The binder covers a face of an actinomycete cold shock protein (CspA family) where β-strands display a tryptophan, two phenylalanines and a tyrosine, bordered by loops carrying charged side chains. It is a 65-residue minibinder that meets this face mainly through its second and third helices. All structures and binding outcomes described here are computed, and none is measured in a laboratory.

Target sequence: MPSGRVKWFSLEKGFGFISNDEGEDVYLAAAALPEGVATVKPGTKLEFSIADGRRGPQALSVSIVEAPPTMSTGSRGKNDDLAAMIEDTIKILDRYSNSLRSGRATSADAERLAKVLRGIASQVDGN

Starting binder, which serves as the first lead: GFREELRRVVARYEDADPKSDEEKQRIISILADEFERLIRQFGVEDPEDAEFFFNREVQRLLGLN

Predicted structure:
Amino acid sequence: MPSGRVKWFSLEKGFGFISNDEGEDVYLAAAALPEGVATVKPGTKLEFSIADGRRGPQALSVSIVEAPPTMSTGSRGKNDDLAAMIEDTIKILDRYSNSLRSGRATSADAERLAKVLRGIASQVDGN
Amino acid sequence: GFREELRRVVARYEDADPKSDEEKQRIISILADEFERLIRQFGVEDPEDAEFFFNREVQRLLGLN
Repeated sequence: MPSGRVKWFSLEKGFGFISNDEGEDVYLAAAALPEGVATVKPGTKLEFSIADGRRGPQALSVSIVEAPPTMSTGSRGKNDDLAAMIEDTIKILDRYSNSLRSGRATSADAERLAKVLRGIASQVDGN
Repeated sequence: GFREELRRVVARYEDADPKSDEEKQRIISILADEFERLIRQFGVEDPEDAEFFFNREVQRLLGLN
């Protein structure tokens, strides 16, 4: 299985990139993340299959293999991480609400929001 | 066009020298907001191509590997 580390990922924008050990950077969509996972930190090691995208490789069937090398276990770092996730989620909620009012919301928008909300819930519960 | 404006926005952060992953992620978040604004402003038809270009600019700016 191809593997690589998260180069960067934006929860709000729903995409990021993986540094592939064997080739080009691989596009990572939020939809490809495992169930219950809203976002991933830089440095997280992933295993994935690769599909050809229109402009380059895209990750499928993503699994988290290792936590990031600089992962903090301190409560302050965890609170800061959760606060950042909440701030991004607020932006996502605002955009979705506007899309609903304008009649432009799609089922894909709803699915993405639901995935983000489930991930936030897990983090808030501490589970 | 779009690419020139994105490079101009990215250039504003060339001296930032972020010390931590948290600082890098904050800069990426700001740039991603600007990226999305520019996508809408210029009416970019191929967002995937623009996303790969954005990744290369972020990598160049922050030294990501």

## Mutant 1: L64A

Following L64A, how does the binder compare with the starting design?

Result: It is predicted to bind worse. The binder's Leu64 sits in a loop and rests against target Lys7 and Trp8. With alanine there, no reliable bound arrangement emerges, perhaps because a methyl group is too short to cover those side chains. The starting design remains the current lead.

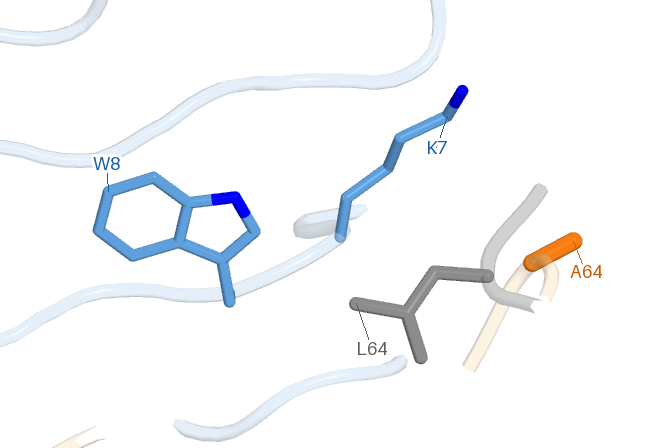
L64A beside target Lys7 and Trp8, with the old side chain gray, the new one orange and target residues blue. These views use one predicted model apiece and draw its polar contacts as dashes; the text counts only contacts that most of the models share.

## Mutant 2: E48I

Is the E48I mutant a weaker or stronger partner for the target?

Result: Stronger, the prediction suggests. In binder helix 3, Glu48 lies against target Arg55 and hydrogen-bonds to its backbone. Isoleucine gives up the bond but keeps the packing. Binder Asp46 also settles against that arginine, while Leu64 loses contact with target Trp8. A nonpolar side chain may suit the hydrocarbon stretch of the arginine better. E48I is carried forward.

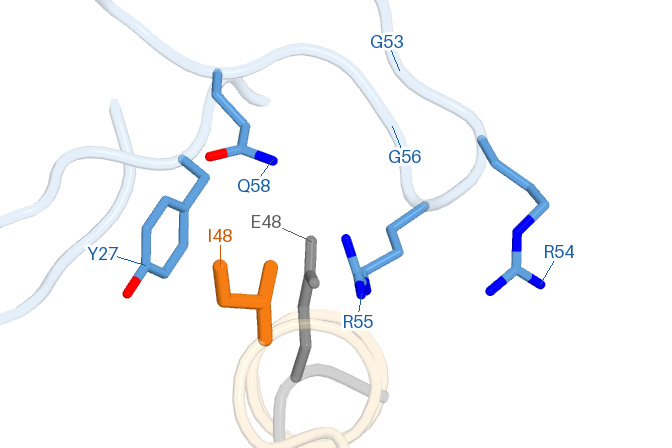
E48I with target Tyr27, Arg54, Arg55 and Gly56.

## Mutant 3: Q25D

Would Q25D be preferred over the current lead for engaging the target?

Result: No, the lead is predicted to bind far better. Gln25, in binder helix 2, touches target Pro42, and the aspartate mutant cannot be placed on the target with confidence. A shorter, charged side chain plausibly fits poorly beside the nonpolar proline ring. The swap is dropped.

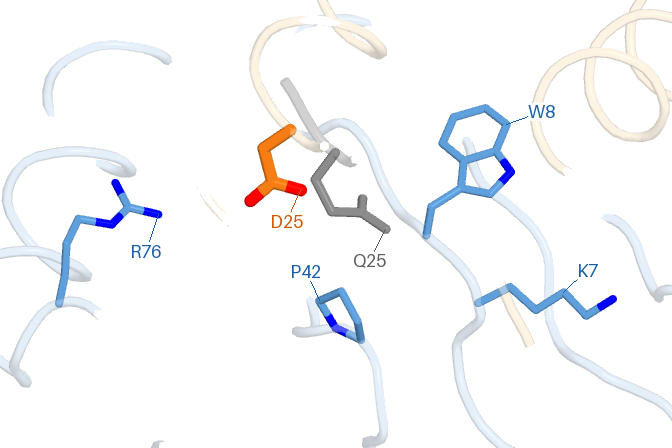
Q25D with target Lys7, Trp8, Pro42 and Arg76.

## Mutant 4: A32L

How would you characterise the impact of A32L on the bound state?

Result: The modelled bound state is greatly stabilised. Ala32, in binder helix 2, reaches only target Lys13, whereas leucine also reaches target Trp8 and Phe15. The larger side chain probably fills a hydrophobic space beside the two rings, outweighing the contacts that binder Phe35 and Phe54 lose with target Phe15. A32L joins E48I in the current lead.

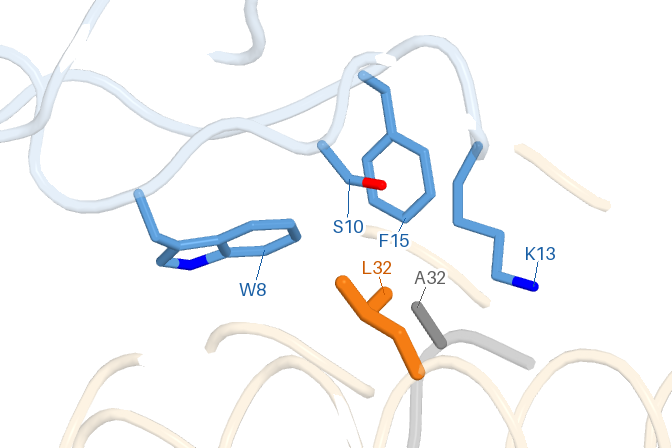
A32L among target Trp8, Ser10, Lys13 and Phe15.

## Mutant 5: E22R

Does binding rise after E22R?

Result: No, predicted binding stays about flat. Neither glutamate nor arginine at this position in binder helix 2 makes a lasting contact with the target here, which may be why reversing the charge matters so little. The lead is unchanged.

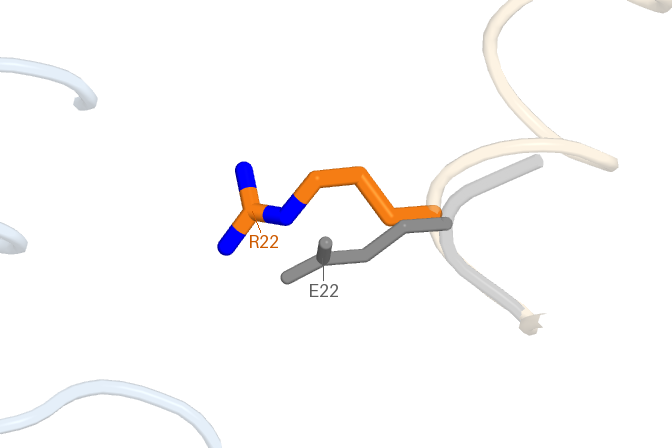
E22R, with no target residue near enough to be drawn.

## Mutant 6: F52L

Following F52L, how does the binder compare with the current lead?

Result: It is predicted to bind far worse. Phe52, in binder helix 3, nestles among target Phe17, Tyr27, Arg55, Gly56 and Pro57. Of these, leucine retains only Phe17 and Arg55, and binder Asp49 also slips away from that arginine. Leucine's branched shape may fit the site badly, though the lost contacts alone do not establish the cause. Phe52 stays.

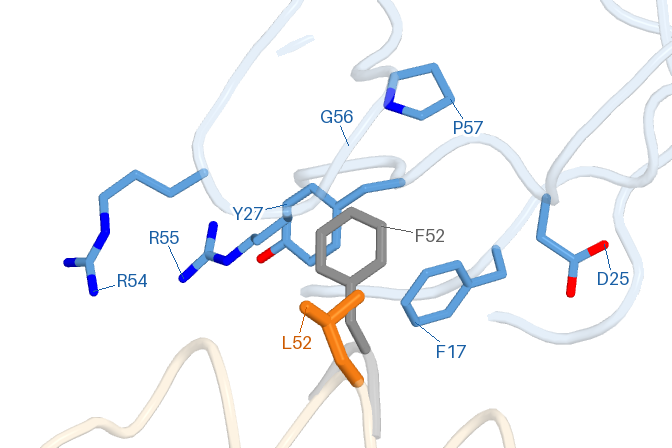
F52L with target Phe17, Tyr27, Arg55, Gly56 and Pro57.

## Mutant 7: I28V/F52Q/F54D

Is I28V/F52Q/F54D a weaker or stronger partner than the current lead?

Result: Much weaker, by prediction, and without a dependable bound structure. In the lead, Ile28 of helix 2 and Phe54 of helix 3 both lean on target Trp8, while binder Phe52 lies by target Phe17 and Tyr27. The swaps remove nonpolar surface from both sites and introduce a charge, a likely source of trouble, but their effects cannot be separated. None is kept.

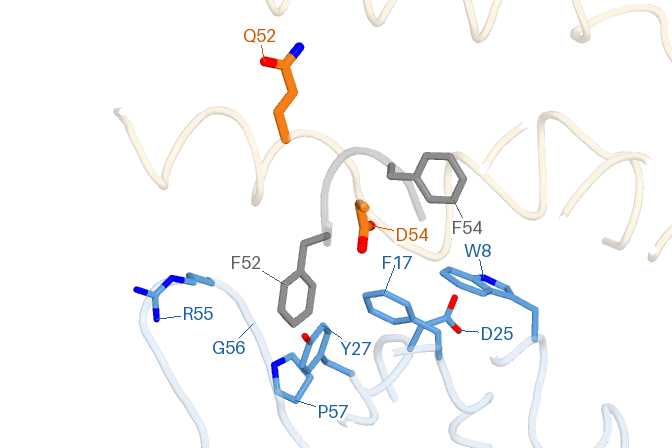
F52Q/F54D laid onto the earlier design's pose, with target Trp8, Phe17, Tyr27 and Arg55.

## Mutant 8: N55L

Would N55L be preferred over the current lead?

Result: No, the lead is expected to bind far better. Asn55, in binder helix 3, hydrogen-bonds to target Trp8 and Asp25 and touches target Phe17. Leucine contacts target Trp8, Phe15, Phe17 and Tyr27 but can form neither bond. The surroundings shift too: among other changes, binder Phe35 and Phe54 regain target Phe15, while binder Gln25 loses target Pro42 and binder Phe52 loses target Phe17. Extra hydrophobic contact apparently cannot repay the cost of depriving two polar groups of their partner. The asparagine stays.

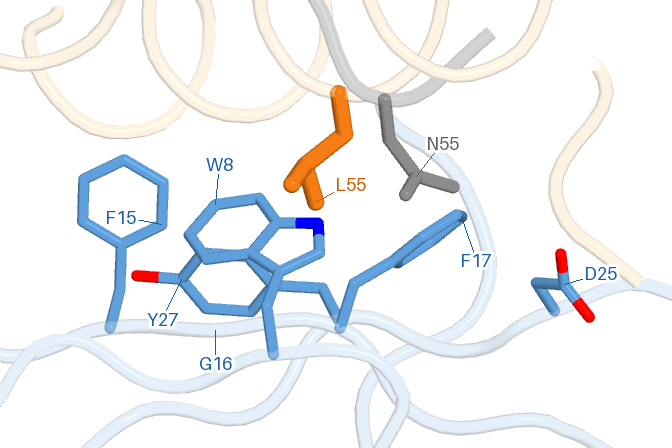
N55L with target Trp8, Phe15, Phe17, Asp25 and Tyr27.

## Mutant 9: E36Q

What does E36Q do to the bound state?

Result: Its computed stability is essentially unaltered. Glu36, in binder helix 2, forms salt bridges with target Lys13 and Arg95 but sits near the like charge of target Glu12. Glutamine still touches the lysine and sheds both the bridges and the repulsion, while binder Asp46 gains a bridge to target Arg54. These changes may roughly cancel. The lead keeps Glu36.

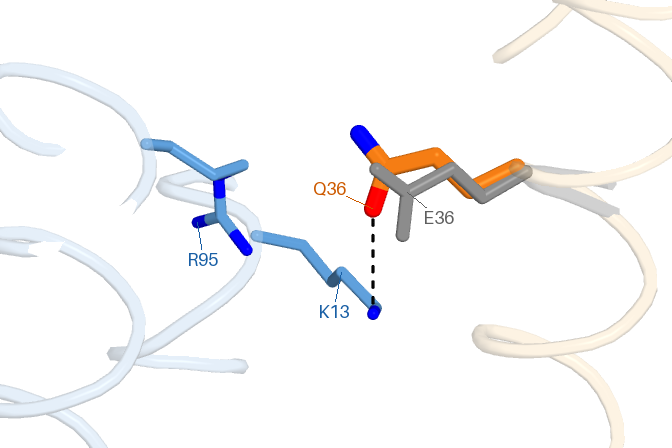
E36Q beside target Lys13 and Arg95.

## Mutant 10: E51G

Does binding rise after E51G?

Result: No, it is predicted to stay level. Glu51, in binder helix 3, contacts target Phe15 and Tyr27 and hydrogen-bonds to the tyrosine. Glycine only grazes target Phe15 and Phe17, but binder Phe35 comes back against target Phe15. Either that compensates or the glutamate contributes little. The swap is not adopted.

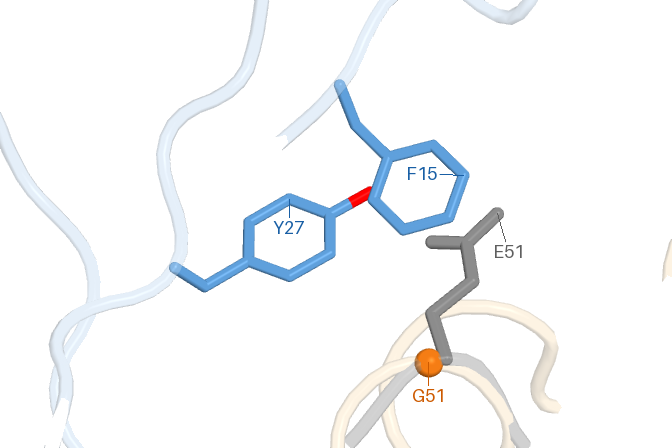
E51G beside target Phe15 and Tyr27.

## Mutant 11: I28L/D46W/F52T

Following I28L/D46W/F52T, how does the binder compare with the current lead?

Result: It is predicted to bind far worse, and no trustworthy complex is obtained. In the lead, Ile28 touches target Trp8, loop residue Asp46 forms a salt bridge with target Arg55, and binder Phe52 meets the same arginine and nearby rings. Tryptophan cannot keep the bridge, and β-branched threonine tends to sit poorly in helices, but no single swap can be blamed. All three are dropped.

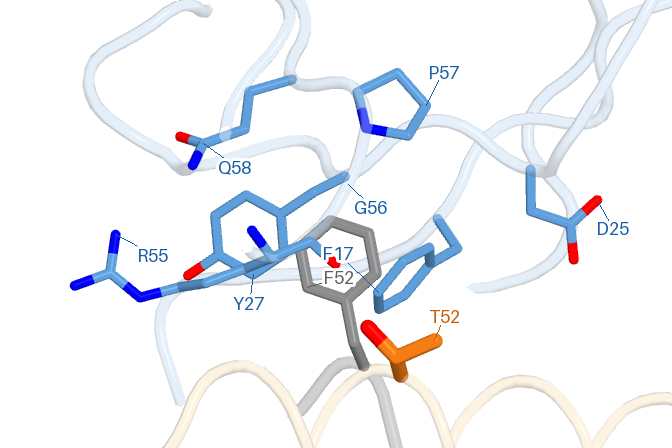
F52T laid onto the earlier design's pose, with target Phe17, Tyr27, Arg55 and Pro57.

## Mutant 12: E22R/Q25M/Q59S

Is E22R/Q25M/Q59S a weaker or stronger partner for the target?

Result: Stronger, it appears from the prediction. In binder helix 2, Arg22 now forms a salt bridge with target Asp80. Binder Met25 trades glutamine's hydrogen bond to the backbone of target Lys7 for packing against target Trp8, and still touches target Pro42. In helix 3, Ser59 preserves the hydrogen bond that Gln59 makes to target Lys7. Binder Asp21 also gains contact with target Pro42, while binder Asp49 leaves target Arg55.

The new charge pair and the added nonpolar contact could both help, but E22R alone made little difference and the other swaps are not isolated here. All three enter the current lead together.

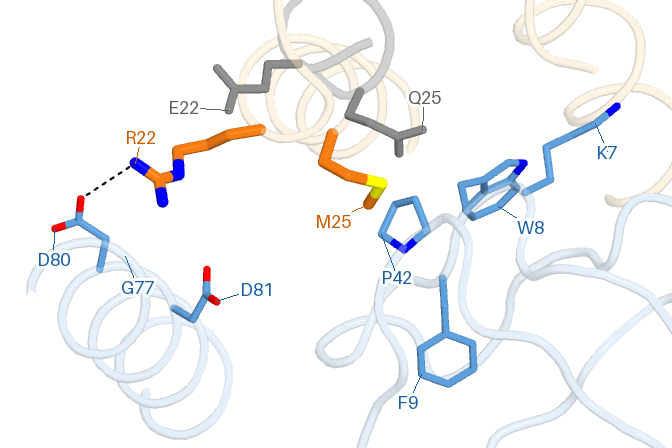
E22R/Q25M with target Lys7, Trp8, Pro42 and Asp80.

## Mutant 13: F52W

Would F52W be preferred over the current lead for engaging the target?

Result: No, neither is predicted to bind appreciably better. Tryptophan keeps every partner of binder Phe52 and adds target Asp25. Binder Asp46 and Asp49 gain salt bridges to target Arg54 and Arg55 respectively, although Asp46 stops packing against the latter. The site seems to have room for a larger ring without rewarding it, so Phe52 stays.

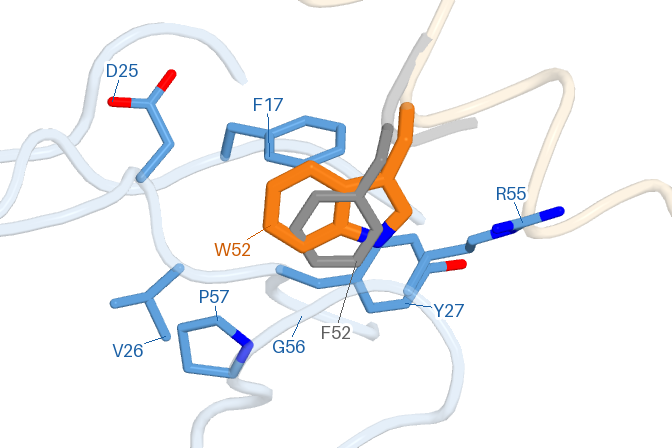
F52W with target Phe17, Asp25, Tyr27, Arg55 and Pro57.

## Mutant 14: D46Y/V58Y/L64W

How would you characterise the impact of D46Y/V58Y/L64W on the bound state?

Result: The modelled bound state is strongly destabilised. In one binder loop, Tyr46 loses the aspartate's packing and salt bridge with target Arg55. In another, Trp64 only brushes target Lys7, against which leucine rests. Tyr58 in helix 3 does reach target Trp8 more fully than valine, while binder Asp49 gains packing with target Arg55 and binder Glu36 loses it with target Lys13. The weakened loop contacts may dominate, though the swaps are not tested separately. The lead stands.

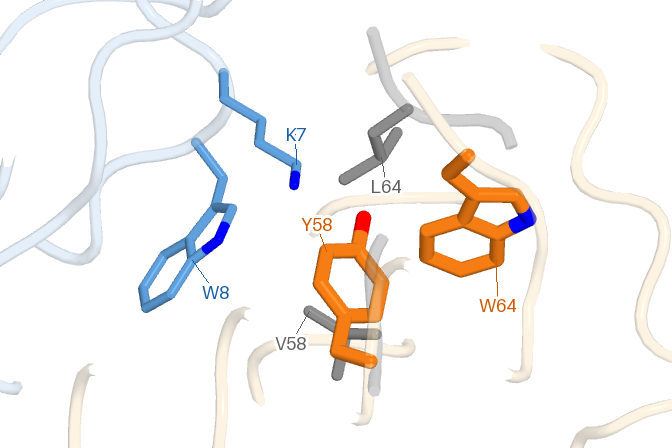
V58Y/L64W beside target Lys7 and Trp8.

## Mutant 15: E36D

Does binding rise after E36D?

Result: No, computed binding holds about steady. The shorter acid in binder helix 2 keeps its packing and salt bridge with target Lys13 but no longer reaches target Arg95. Together with E36Q, this suggests that the bridge to the arginine is dispensable. Glu36 remains in the lead.

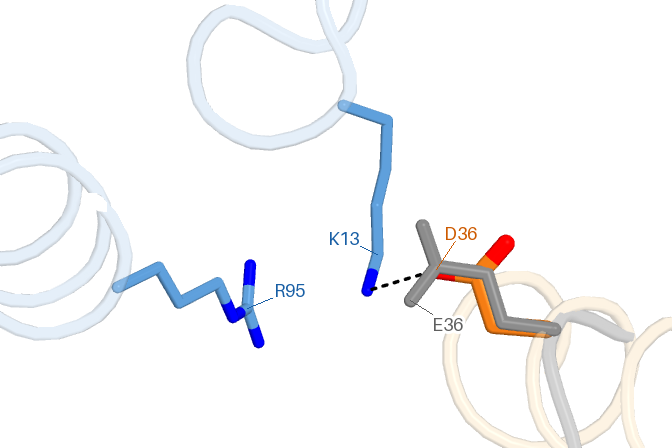
E36D beside target Lys13 and Arg95.

## Mutant 16: F52R

Following F52R, how does the binder compare with the current lead?

Result: It is predicted to bind comparably. Of the ring's packing partners, arginine keeps only target Phe17, but it hydrogen-bonds to the backbone of target Asp25 and Pro57. Binder Ile48 also gains contact with target Tyr27. These interactions may stand in for the lost packing. The swap is not carried forward.

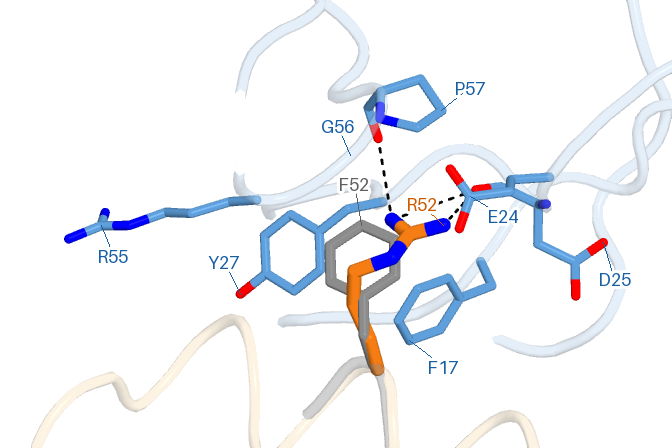
F52R with target Phe17, Asp25, Tyr27 and Pro57.

## Mutant 17: D21E/M25Q/E51P

Is D21E/M25Q/E51P a weaker or stronger partner than the current lead?

Result: Apparently neither, as modelled. Binder Glu21 and Gln25 both maintain contact with target Pro42, though methionine's contact with target Trp8 disappears. Binder Pro51 lies against target Phe17 and Tyr27, giving up target Phe15 and the hydrogen bond to the tyrosine. Proline often disrupts helices and may be tolerated here because it falls early in helix 3. Offsetting effects among the swaps remain possible, and the lead is unchanged.

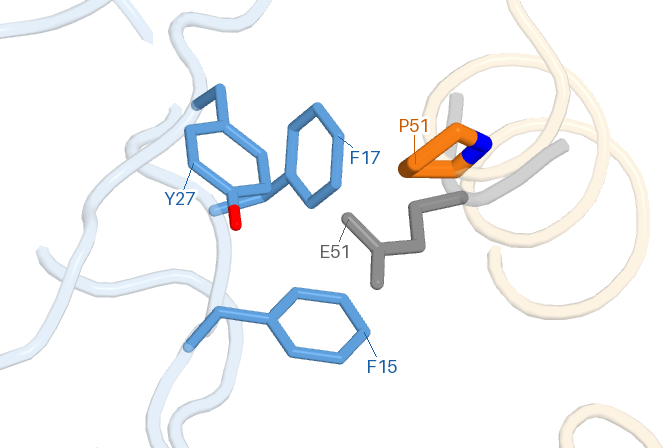
E51P with target Phe15, Phe17 and Tyr27.

## Mutant 18: F52A

Would F52A be preferred over the current lead?

Result: No, the two are expected to bind about equally. Alanine retains only a glancing contact with target Phe17, and binder Asp46 no longer lies against target Arg55. The contacts do not explain why removing the ring is tolerated when leucine, in an earlier lead, fares so badly. The comparison does warn that a residue with many neighbours need not be essential. The lead keeps Phe52.

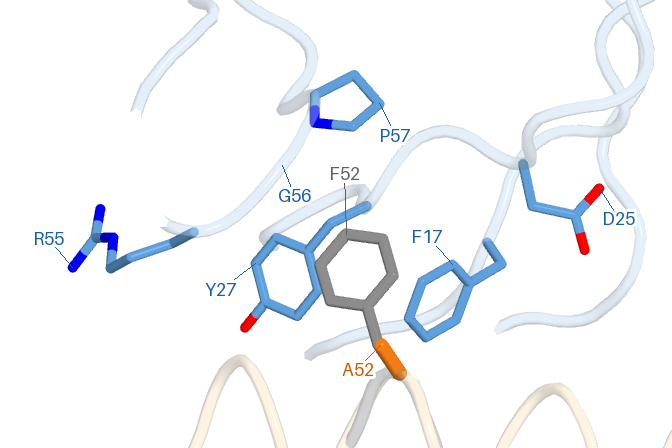
F52A with target Phe17, Tyr27, Arg55 and Pro57.

## Mutant 19: I28L

What is the impact of I28L on the bound state?

Result: Its predicted stability is about the same. Leucine in binder helix 2 meets target Trp8, as isoleucine does. Binder Ile48 gains target Tyr27, while binder Asp21 and Met25 lose target Pro42 and the methionine also leaves target Trp8. Either isomer seems able to cover the tryptophan, and the swap is not kept.

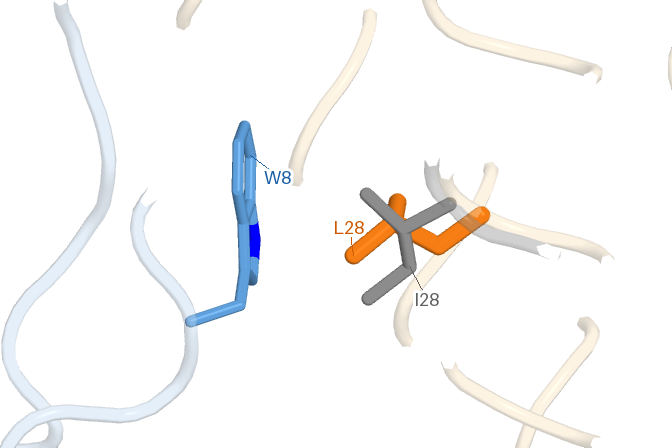
I28L beside target Trp8.

## The best design

Mutant 12 is the best design overall. It carries E22R/Q25M/A32L/E48I/Q59S relative to the start, is predicted to bind far better, and has a confidently modelled interface.

Final sequence: GFREELRRVVARYEDADPKSDREKMRIISILLDEFERLIRQFGVEDPIDAEFFFNREVSRLLGLN

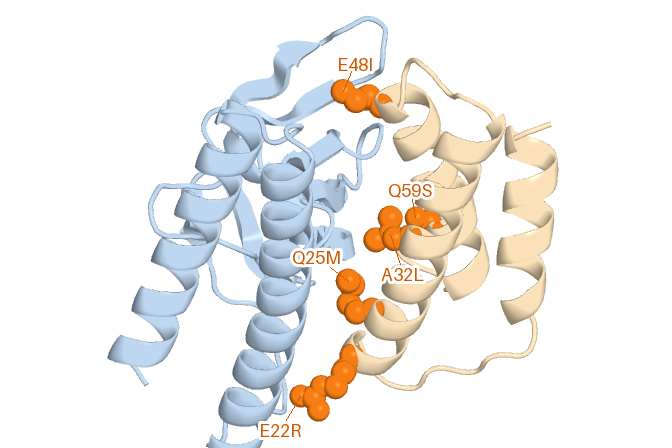
The whole final complex, with the target pale blue, the binder pale orange and side chains that differ from the start as orange spheres.

## What this target wants

The predictions favour nonpolar cover for the target's exposed rings, with particular polar contacts left intact. The clearest gains come from leucine at binder position 32, against target Trp8, Lys13 and Phe15, and isoleucine at binder position 48, against target Arg55. They also favour keeping binder Asn55, which hydrogen-bonds to target Trp8 and Asp25, and binder Leu64 beside target Lys7.

On the binder, Arg22, Met25 and Ser59 are supported as a set. The case for Asp46 and for hydrophobic residues at positions 28 and 54 is less direct, resting mainly on contacts and combined swaps. Positions 36 and 51 are permissive. Position 52 follows no simple size rule, since tryptophan, arginine and alanine each roughly match phenylalanine.

The single swaps to avoid, by these predictions, are aspartate at binder position 25, leucine at 52 or 55, and alanine at 64. The predictions also disfavour the tested combinations that make both positions 52 and 54 polar or replace Asp46 with a bulky aromatic residue.